User: The target is UPF0102 protein J6X82_05395 from a Bacteroidales bacterium.

Target sequence: MKTKKQIVGSRGEEEACLWLIGQGHRVLRRNWRASHLELDIITIRGRTIHIVEVKTRSGDTPVAPESKVDYLKRQRLVRAAGAFMNDSLRGSLPADVEVQFDVLTVVFEEPEPRIQYFPQAFIPMYF

Starting nanobody binder, numbered sequentially along the chain: QVQLVESGGGLVQTGDSLRLSCAASGRTSSIDIMGWFRQAPGKERELVAAIFVSSGSTYYADFAKGRFTISRDNAKNMLYLRMSSLKPEDTAVYYCAALDPTYSRGGNGYFDYWGQGTQVTVSS

Predicted starting complex, target first:
Amino acid sequence: MKTKKQIVGSRGEEEACLWLIGQGHRVLRRNWRASHLELDIITIRGRTIHIVEVKTRSGDTPVAPESKVDYLKRQRLVRAAGAFMNDSLRGSLPADVEVQFDVLTVVFEEPEPRIQYFPQAFIPMYF
Amino acid sequence: QVQLVESGGGLVQTGDSLRLSCAASGRTSSIDIMGWFRQAPGKERELVAAIFVSSGSTYYADFAKGRFTISRDNAKNMLYLRMSSLKPEDTAVYYCAALDPTYSRGGNGYFDYWGQGTQVTVSS
């Protein structure tokens, strides 16, 4: 049986995915796994690969600062993105694509969800 | 492979309603998202509406909100677009499209599979 949090999270990723499609993104993968990390949504638009972390909340839950991803999570996301770029999609992508790490928040409200998109929420750092 | 065939287009008057249909056949079990796009002469193809196959979650472009409804019939593998309050600016070729996250043709579009399109013309 799914918890309320799991149900809200699953719906939030669907809303994010459809919203990104509406913004011109081509979805490459959803829920992609590399080692112990899961990448929520991976898209391409133009020559940029977007690694999109989705943060979902019900309407009565405080939303963490919209652009923050903790340091350890950032390191794991960068490693996972590297693995993704070396994987089976290599030949189908432009040779000089850039990789960008984004955050998208979904707050379920009436009459429709409120979405905020934070492109390039962080820039990769060593460590 | 997945094949998509649109129908239901035609010539209508401003204010009319029209329902487009899309029959999906082939290996449809891994289709995740379906949608309708449109392309007017001299313009780029644009999303009209999309739907998640499993959950029924929908998205609508701003011009479609309140006037268009996307839906599907799982038993018949049919996707629909009900259009109401039609305007001359809705004149376009309308395409059915499907996204399969497990397969890719290596194409340049948003979606993996596309129908041939059906013309909708709205006269003033």
């Amino acid at each position: 049986m799914k918890t309320k949090k799991q149900i809200v999270g699953s719906r939030g990723e669907e809303e994010a995915c459809l919203w990104l499609i509406g913004q011109g993104h081509r979805v490459l993968r959803r829920n992609w796994r590399a080692s112990h990390l899961e990448l929520d949504i991976i898209t391409i638009r133009g020559r940029t690969i977007h690694i999109v972390e989705v943060k979902t909340r019900s309407g009565d839950t405080p939303v963490a600062p919209e652009s923050k991803v903790d340091y350890l999570k950032r390191q794991r996301l960068v490693r996972a993105a590297g693995a993704f770029m070396n994987d089976s999609l290599r030949g189908s992508l432009p040779a000089d694509v850039e990789v960008q790490f984004d955050v998208l928040t979904v707050v379920f409200e009436e009459p429709e969800p409120r979405i905020q998109y934070f492109p390039q929420a962080f820039i990769p750092m060593y460590f | 492979q997945v094949q998509l065939v649109e129908s239901g287009g035609g010539l209508v008057q401003t204010g009319d309603s029209l329902r487009l249909s899309c029959a999906a056949s082939g290996r449809t079990s891994s289709i995740d998202i379906m949608g309708w796009f449109r392309q007017a002469p001299g313009k780029e193809r644009e999303l009209v509406a999309a739907i998640f196959v499993s959950s029924g979650s929908t998205y609508y472009a701003d011009f479609a909100k309140g006037r268009f409804t996307i839906s599907r019939d799982n038993a018949k593998n049919m996707l629909y677009l009900r259009m109401s309050s039609l305007k001359p600016e809705d004149t376009a070729v309308y395409y059915c499209a499907a996204l399969d996250p497990t397969y890719s043709r290596g194409g340049n579009g948003y979606f993996d599979y596309w129908g041939q399109g059906t013309q909708v013309t709205v006269s003033s």

Expert: Nothing here comes from an assay; all structures and effects on binding are computed predictions.

User: Is the binder variant with Phe52Gln and Tyr110Ile predicted to strengthen or weaken binding?

Expert: It is predicted to weaken it greatly. In the starting design, Phe52 in CDR2 rests against the target's Glu14, Cys17, Leu18 and Arg30, while Tyr110 in CDR3 lies on target Gly24. The variant cannot be placed reliably, so its contacts are unknown. Replacing a well-packed aromatic ring with a polar amide is a plausible cause, but neither substitution is tested alone. The starting design remains the parent sequence.

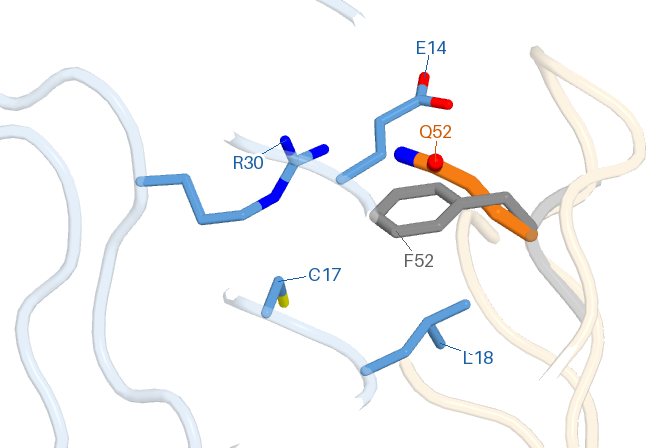
Phe52Gln, laid onto the earlier pose, with the old side chain gray, the new one orange, and target Glu14, Cys17, Leu18 and Arg30 blue. Dashes in these pictures mark polar contacts in a single prediction; a bond that most other predictions lack is treated as absent in the text.

User: Predict the outcome of Gly109Glu with Tyr110Glu on complex formation.

Expert: Complex formation is predicted to be essentially unaffected. In CDR3, Gly109 only grazes target Arg26, whereas Glu109 hydrogen-bonds to it through the backbone. Glu110 gives up the tyrosine's packing on target Gly24 and just brushes His25 and Arg26. The binder's Arg105 also comes close to that arginine, pairing like charges. Gains and losses may cancel, and neither substitution is kept.

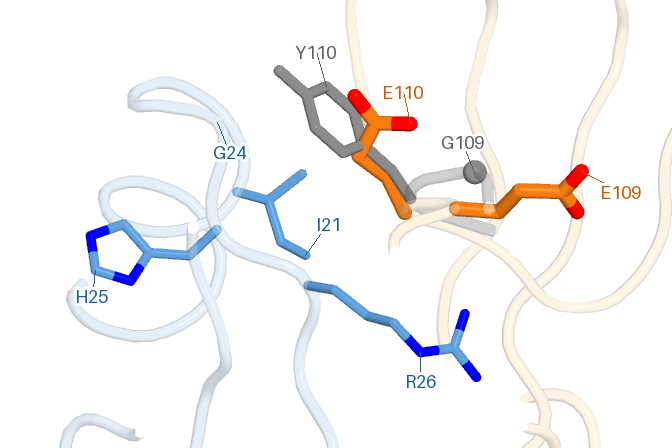
Gly109Glu and Tyr110Glu beside target Ile21, Gly24, His25 and Arg26.

User: Rate Pro101Ile with Gly107Thr: helps, hurts, or neutral?

Expert: It helps predicted binding. Pro101 in CDR3 has no lasting contact, but Ile101 packs against Val27, Arg29 and Arg30 on a target strand. Thr107 loses the glycine's backbone hydrogen bond to target Arg26 and only skims Ser92. Elsewhere, binder Ser54 gains a hydrogen bond to target Glu14, and binder Asp32 loses its salt bridge with Arg30. Isoleucine suits the valine and the arginines' aliphatic stems, which may explain the gain, though its share is not isolated. Both substitutions enter the parent sequence.

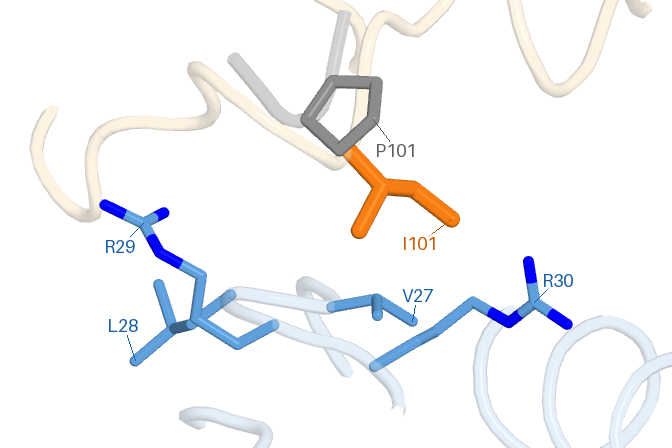
Pro101Ile with target Val27, Leu28, Arg29 and Arg30.

User: Tell me whether Tyr59Phe with Thr102Ile affects how the binder binds.

Expert: It seems to: predicted binding weakens. Phe59 in CDR2 covers the same target helix residues as the tyrosine, Leu18, Trp19 and Gly22. Position 102 in CDR3 is at the fringe of target Arg29 before and after. Binder Ser54 loses its hydrogen bond to Glu14, but the contacts at the substituted positions do not explain the decline. The parent sequence stands.

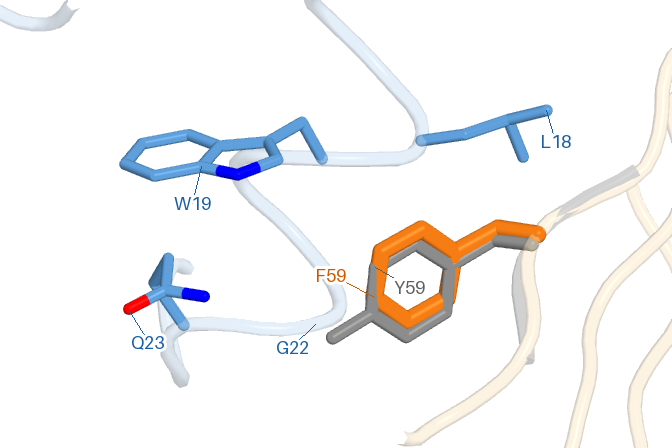
Tyr59Phe with target Leu18, Trp19, Gly22 and Gln23.

User: Are Ala50Phe and Arg105Trp together predicted to strengthen or weaken binding?

Expert: They are predicted to weaken it sharply. In the parent sequence, Ala50 in CDR2 lightly touches target Leu18, and Arg105 in CDR3 lightly touches target Arg26. With the aromatic replacements, no dependable complex emerges. A large ring may crowd the interface or disturb a loop, but either substitution could be responsible. Both are dropped.

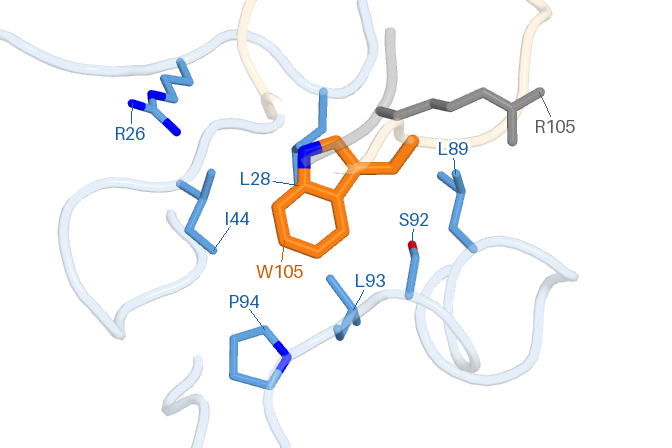
Arg105Trp with target residues including Arg26, Leu28, Ile44 and Ser92.

User: What do Leu99Thr and Tyr103Leu do to complex formation?

Expert: Complex formation is predicted to be disfavoured. Both lie in CDR3. Leu99 grazes target Ile21 and Arg26, while Thr99 makes no stable contact, and neither does either residue at 103. Binder Asp32 regains its salt bridge with target Arg30, but Ser54 loses Glu14, and Ile101 comes away from Val27 and Arg29. This suggests that residues with little direct contact can help position their neighbours. The parent sequence is unchanged.

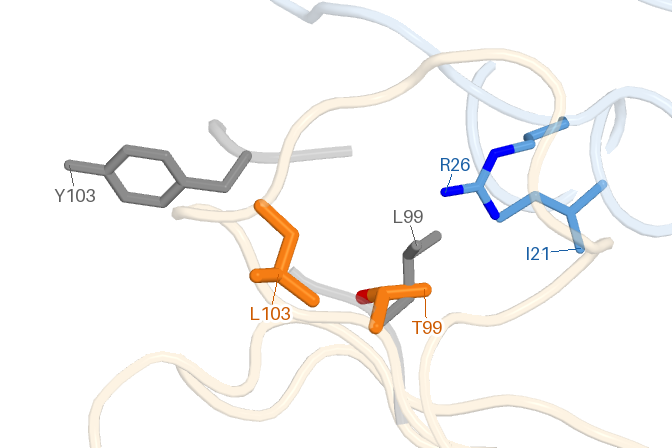
Leu99Thr and Tyr103Leu, shown with target Ile21 and Arg26.

User: Does Thr58Ile with Tyr103Phe help, hurt, or make no difference?

Expert: It hurts, according to the prediction. Thr58 in CDR2 skims target Glu15 and Leu18, and Ile58 skims only Leu18. Phe103, like the tyrosine, has no persistent target contact. Each substitution removes a hydroxyl, but such small contact changes leave the result unexplained. Neither is carried forward.

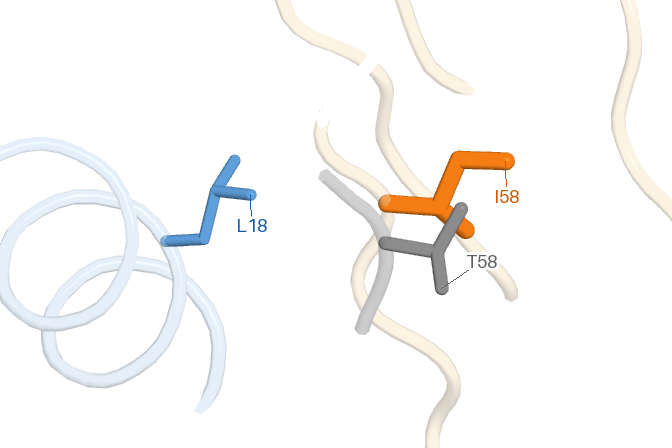
Thr58Ile beside target Leu18.

User: Do Ser57Thr and Gly106Pro affect how the binder binds?

Expert: They seem to: predicted binding improves. Ser57 in CDR2 hydrogen-bonds to target Arg11 and Glu15. Thr57 bonds to Arg11 and Glu14 and packs against these and Glu15, keeping a hydroxyl while adding a methyl. In CDR3, Gly106 hardly reaches target Ser92, whereas Pro106 nestles against Leu28, Ile44, Ser92 and Leu93. Its ring suits this largely hydrophobic patch and may stiffen the loop.

Binder Ile101 and Phe111 also gain backbone hydrogen bonds to target Arg29 and Arg26 respectively, and Arg105 bonds to Ser92, although Ser54 loses Glu14. The substitutions share the credit, and both join the parent sequence.

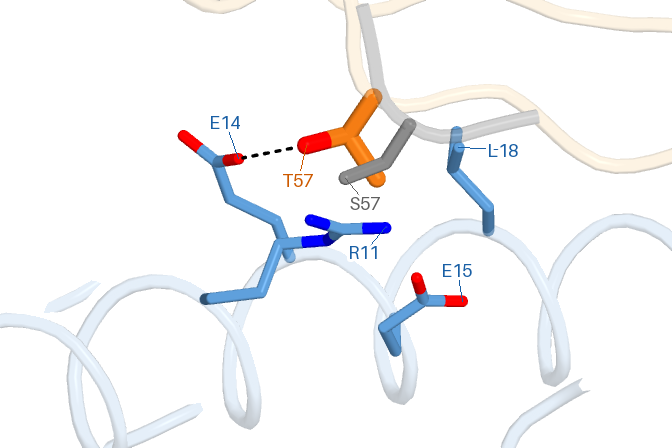
Ser57Thr with target Arg11, Glu14, Glu15 and Leu18.

User: Should Tyr59Ile with Leu99Phe strengthen or weaken binding?

Expert: It is predicted to weaken it considerably. Ile59 keeps the tyrosine's contacts with target Leu18 and Trp19 but misses Gly22. Phe99 packs on target Val27, which the leucine only grazes along with Arg26. Meanwhile, the binder's framework Leu47 loses target Ile21, and Ile101 loses its backbone bond to Arg29. Poorer helix coverage, or a bulkier residue at the base of CDR3, may shift the fit. The parent sequence stays.

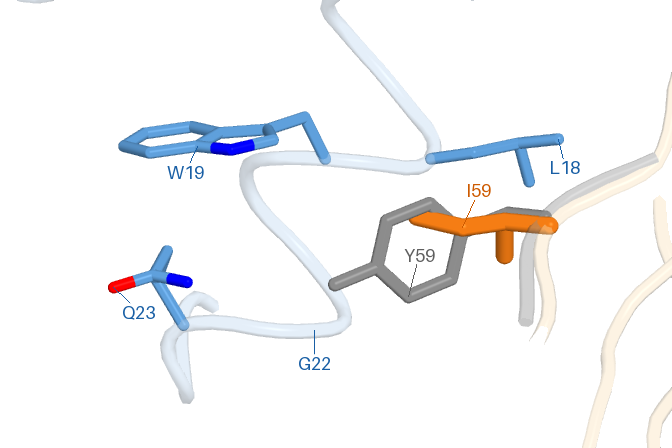
Tyr59Ile with target Leu18, Trp19, Gly22 and Gln23.

User: Predict how Pro106Phe with Gly109Glu affects complex formation.

Expert: It is predicted to leave complex formation about the same. Of the proline's target partners, Phe106 retains only Leu93, and position 109 keeps its backbone bond to target Arg26. Binder Ile101 loses its backbone bond to Arg29, while Ser104 loses its bond to the Val27 backbone and its packing on Leu28. The contacts do not explain why these losses cost so little. Neither substitution is adopted.

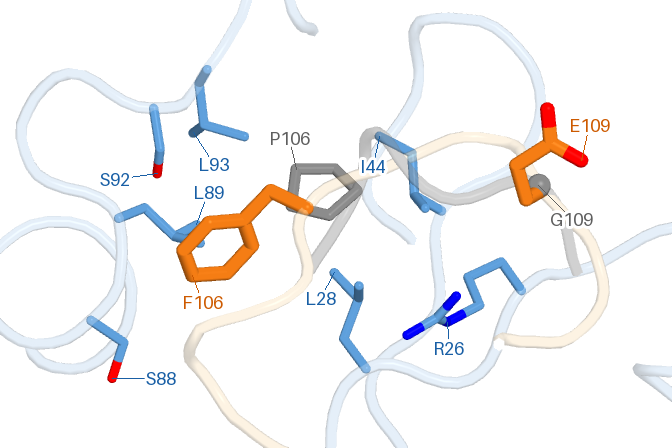
Pro106Phe and Gly109Glu with target residues including Arg26, Leu28, Ile44 and Leu93.

User: How would you rate Thr58Trp with Asn108Tyr?

Expert: Neutral, as modelled. Despite its size, Trp58 only brushes target Glu15 and Leu18, as threonine does, and now Glu112 too. Tyr108 in CDR3 loses the asparagine's backbone bond to target Arg26 and finds no steady partner. Neither ring appears to find a surface to settle on, and the parent sequence is retained.

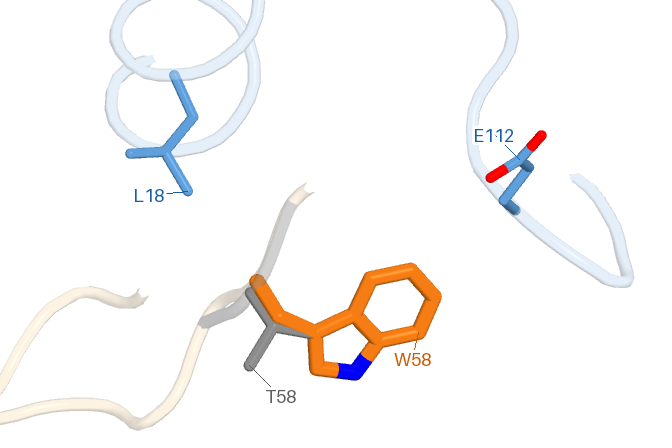
Thr58Trp with target Leu18 and Glu112.

User: Tell me whether Thr107Ser with Gly109Asp affects binding.

Expert: It doesn't appear to in the prediction. Ser107 packs against target Arg26, where the threonine merely skims Ser92. Asp109 makes the same backbone bond to Arg26 as glycine. A main-chain bond needs no particular side chain, which may be why glycine, glutamate and aspartate all manage it. The parent sequence stays as it is.

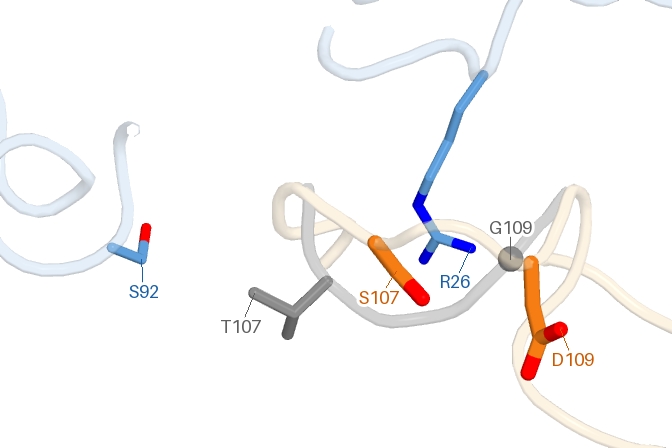
Thr107Ser and Gly109Asp with target Arg26 and Ser92.

User: Is the Thr102Lys and Tyr110Leu variant predicted to strengthen or weaken binding?

Expert: It is predicted to strengthen it. Lys102 preserves the threonine's backbone bond to target Arg29. Leu110 packs on target Gly24, as tyrosine does, and also on His25, while binder Thr107 gains a hydrogen bond to Arg26. Leucine may fit this target loop more snugly, though a contribution from the lysine cannot be excluded. Both become part of the parent sequence.

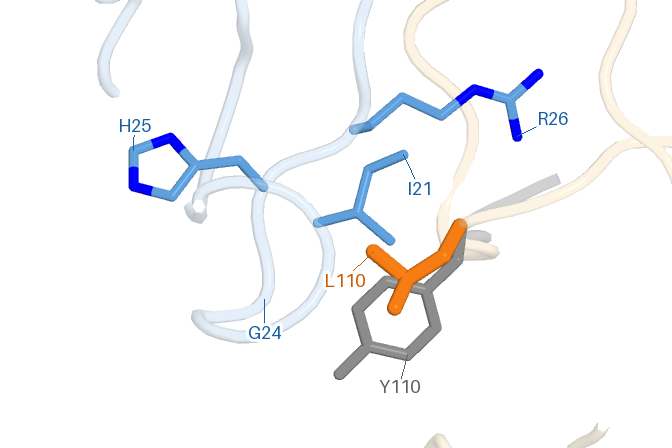
Tyr110Leu with target Ile21, Gly24, His25 and Arg26.

User: What is the expected effect of Phe52Trp with Asp112Ser on complex formation?

Expert: Complex formation is predicted to change little. Trp52 keeps the phenylalanine's packing on target Glu14, Cys17, Leu18 and Arg30, and adds a hydrogen bond to the Glu14 backbone. In the binder's CDR3, Ser112 replaces the aspartate's salt bridge to target Arg26 with a hydrogen bond. Binder Thr57 loses its packing on Arg11, and Thr107 its bond to Arg26. Position 52 seems to accept a larger aromatic ring, but the pair is not kept.

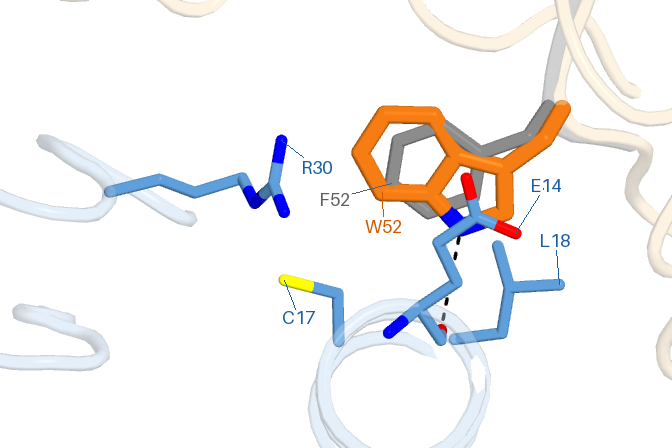
Phe52Trp with target Glu14, Cys17, Leu18 and Arg30.

User: Rate Ser55Ile with Asp112Gln: helps, hurts, or neutral?

Expert: Neutral for predicted binding. Ser55 in CDR2 hydrogen-bonds to target Glu14; Ile55 does so through its backbone and packs on Ser10, Arg11 and Glu14. Binder Ser54 also bonds to Glu14, and Thr57 reaches Leu18. Gln112, however, loses the salt bridge with target Arg26. Binder Ser104, Arg105 and Thr107 lose bonds to that arginine too, although Pro106 gains one through its backbone. Gains on the helix may offset losses on the strand. The parent sequence stands.

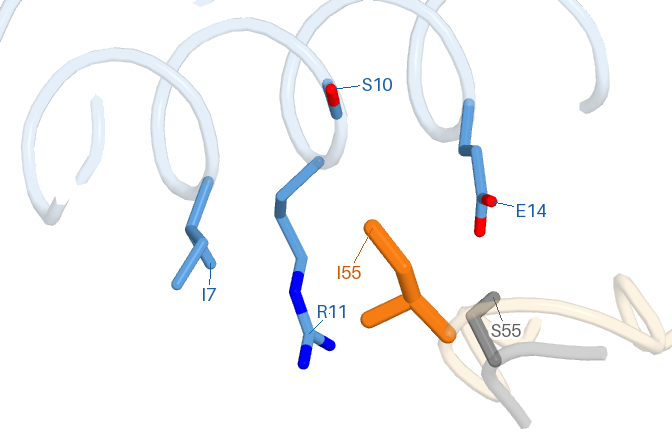
Ser55Ile with target Ile7, Ser10, Arg11 and Glu14.

User: Does Ser55His with Arg105Leu affect how the binder binds?

Expert: It doesn't appear to change predicted binding. His55 packs on target Glu14 instead of hydrogen-bonding to it, and binder Ser54 picks up such a bond. Leu105 keeps the arginine's backbone bond to target Arg26 but loses its bond to Ser92. Binder Thr57 trades packing on Arg11 for Leu18. These exchanges seem to balance, and neither substitution is retained.

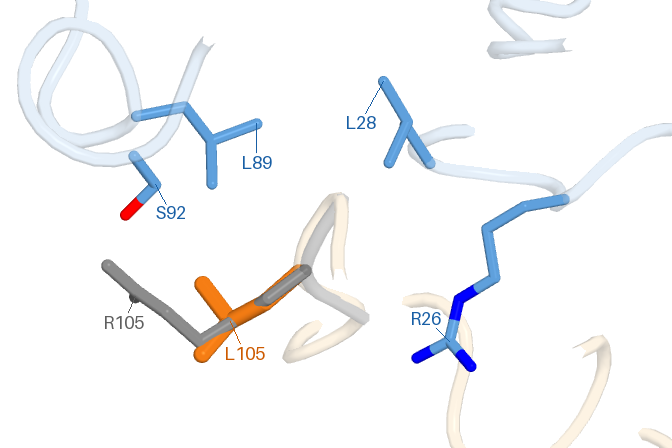
Arg105Leu with target Arg26, Leu28, Leu89 and Ser92.

User: Which design is best overall, and what does this target want?

Expert: The best carries Ser57Thr, Pro101Ile, Thr102Lys, Gly106Pro, Gly107Thr and Tyr110Leu. It is predicted to bind far better than the starting design, with a confidently modelled interface.

Final sequence: QVQLVESGGGLVQTGDSLRLSCAASGRTSSIDIMGWFRQAPGKERELVAAIFVSSGTTYYADFAKGRFTISRDNAKNMLYLRMSSLKPEDTAVYYCAALDIKYSRPTNGLFDYWGQGTQVTVSS

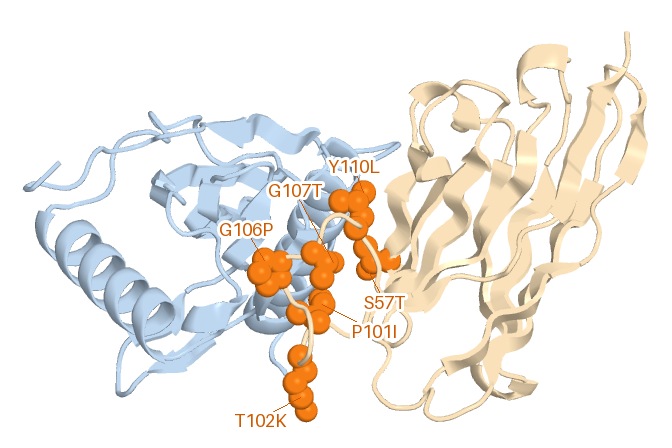
The whole final complex, with the target pale blue, the binder pale orange and side chains that differ from the start as orange spheres.

On the target helix, the predictions favour an aromatic at binder position 52 against Cys17 and Leu18, tyrosine at 59 over Leu18, Trp19 and Gly22, and threonine at 57 among Arg11, Glu14 and Glu15. Binder Ile33 adds hydrophobic cover on Leu18, as Leu47 and Phe111 do on Ile21, while framework Lys65 forms a salt bridge with target Glu112.

In CDR3, they favour compact nonpolar side chains: Ile101 on the target strand around Val27, Pro106 against Leu28, Ile44, Leu89 and Leu93, and Leu110 on Gly24 and His25. The loop's backbone hydrogen-bonds to target Arg26 and Arg29, supported at Arg26 by the binder's Ser104, Thr107 and Asp112. Positions 55, 109 and 112 appear tolerant, and extra acidic residues near Arg26 bring no predicted gain.

Since every substitution comes paired with another, the cautions are tentative. The predictions argue against glutamine at 52 together with isoleucine at 110, against large aromatics at both 50 and 105, and against replacing Tyr59, Leu99 or Tyr103.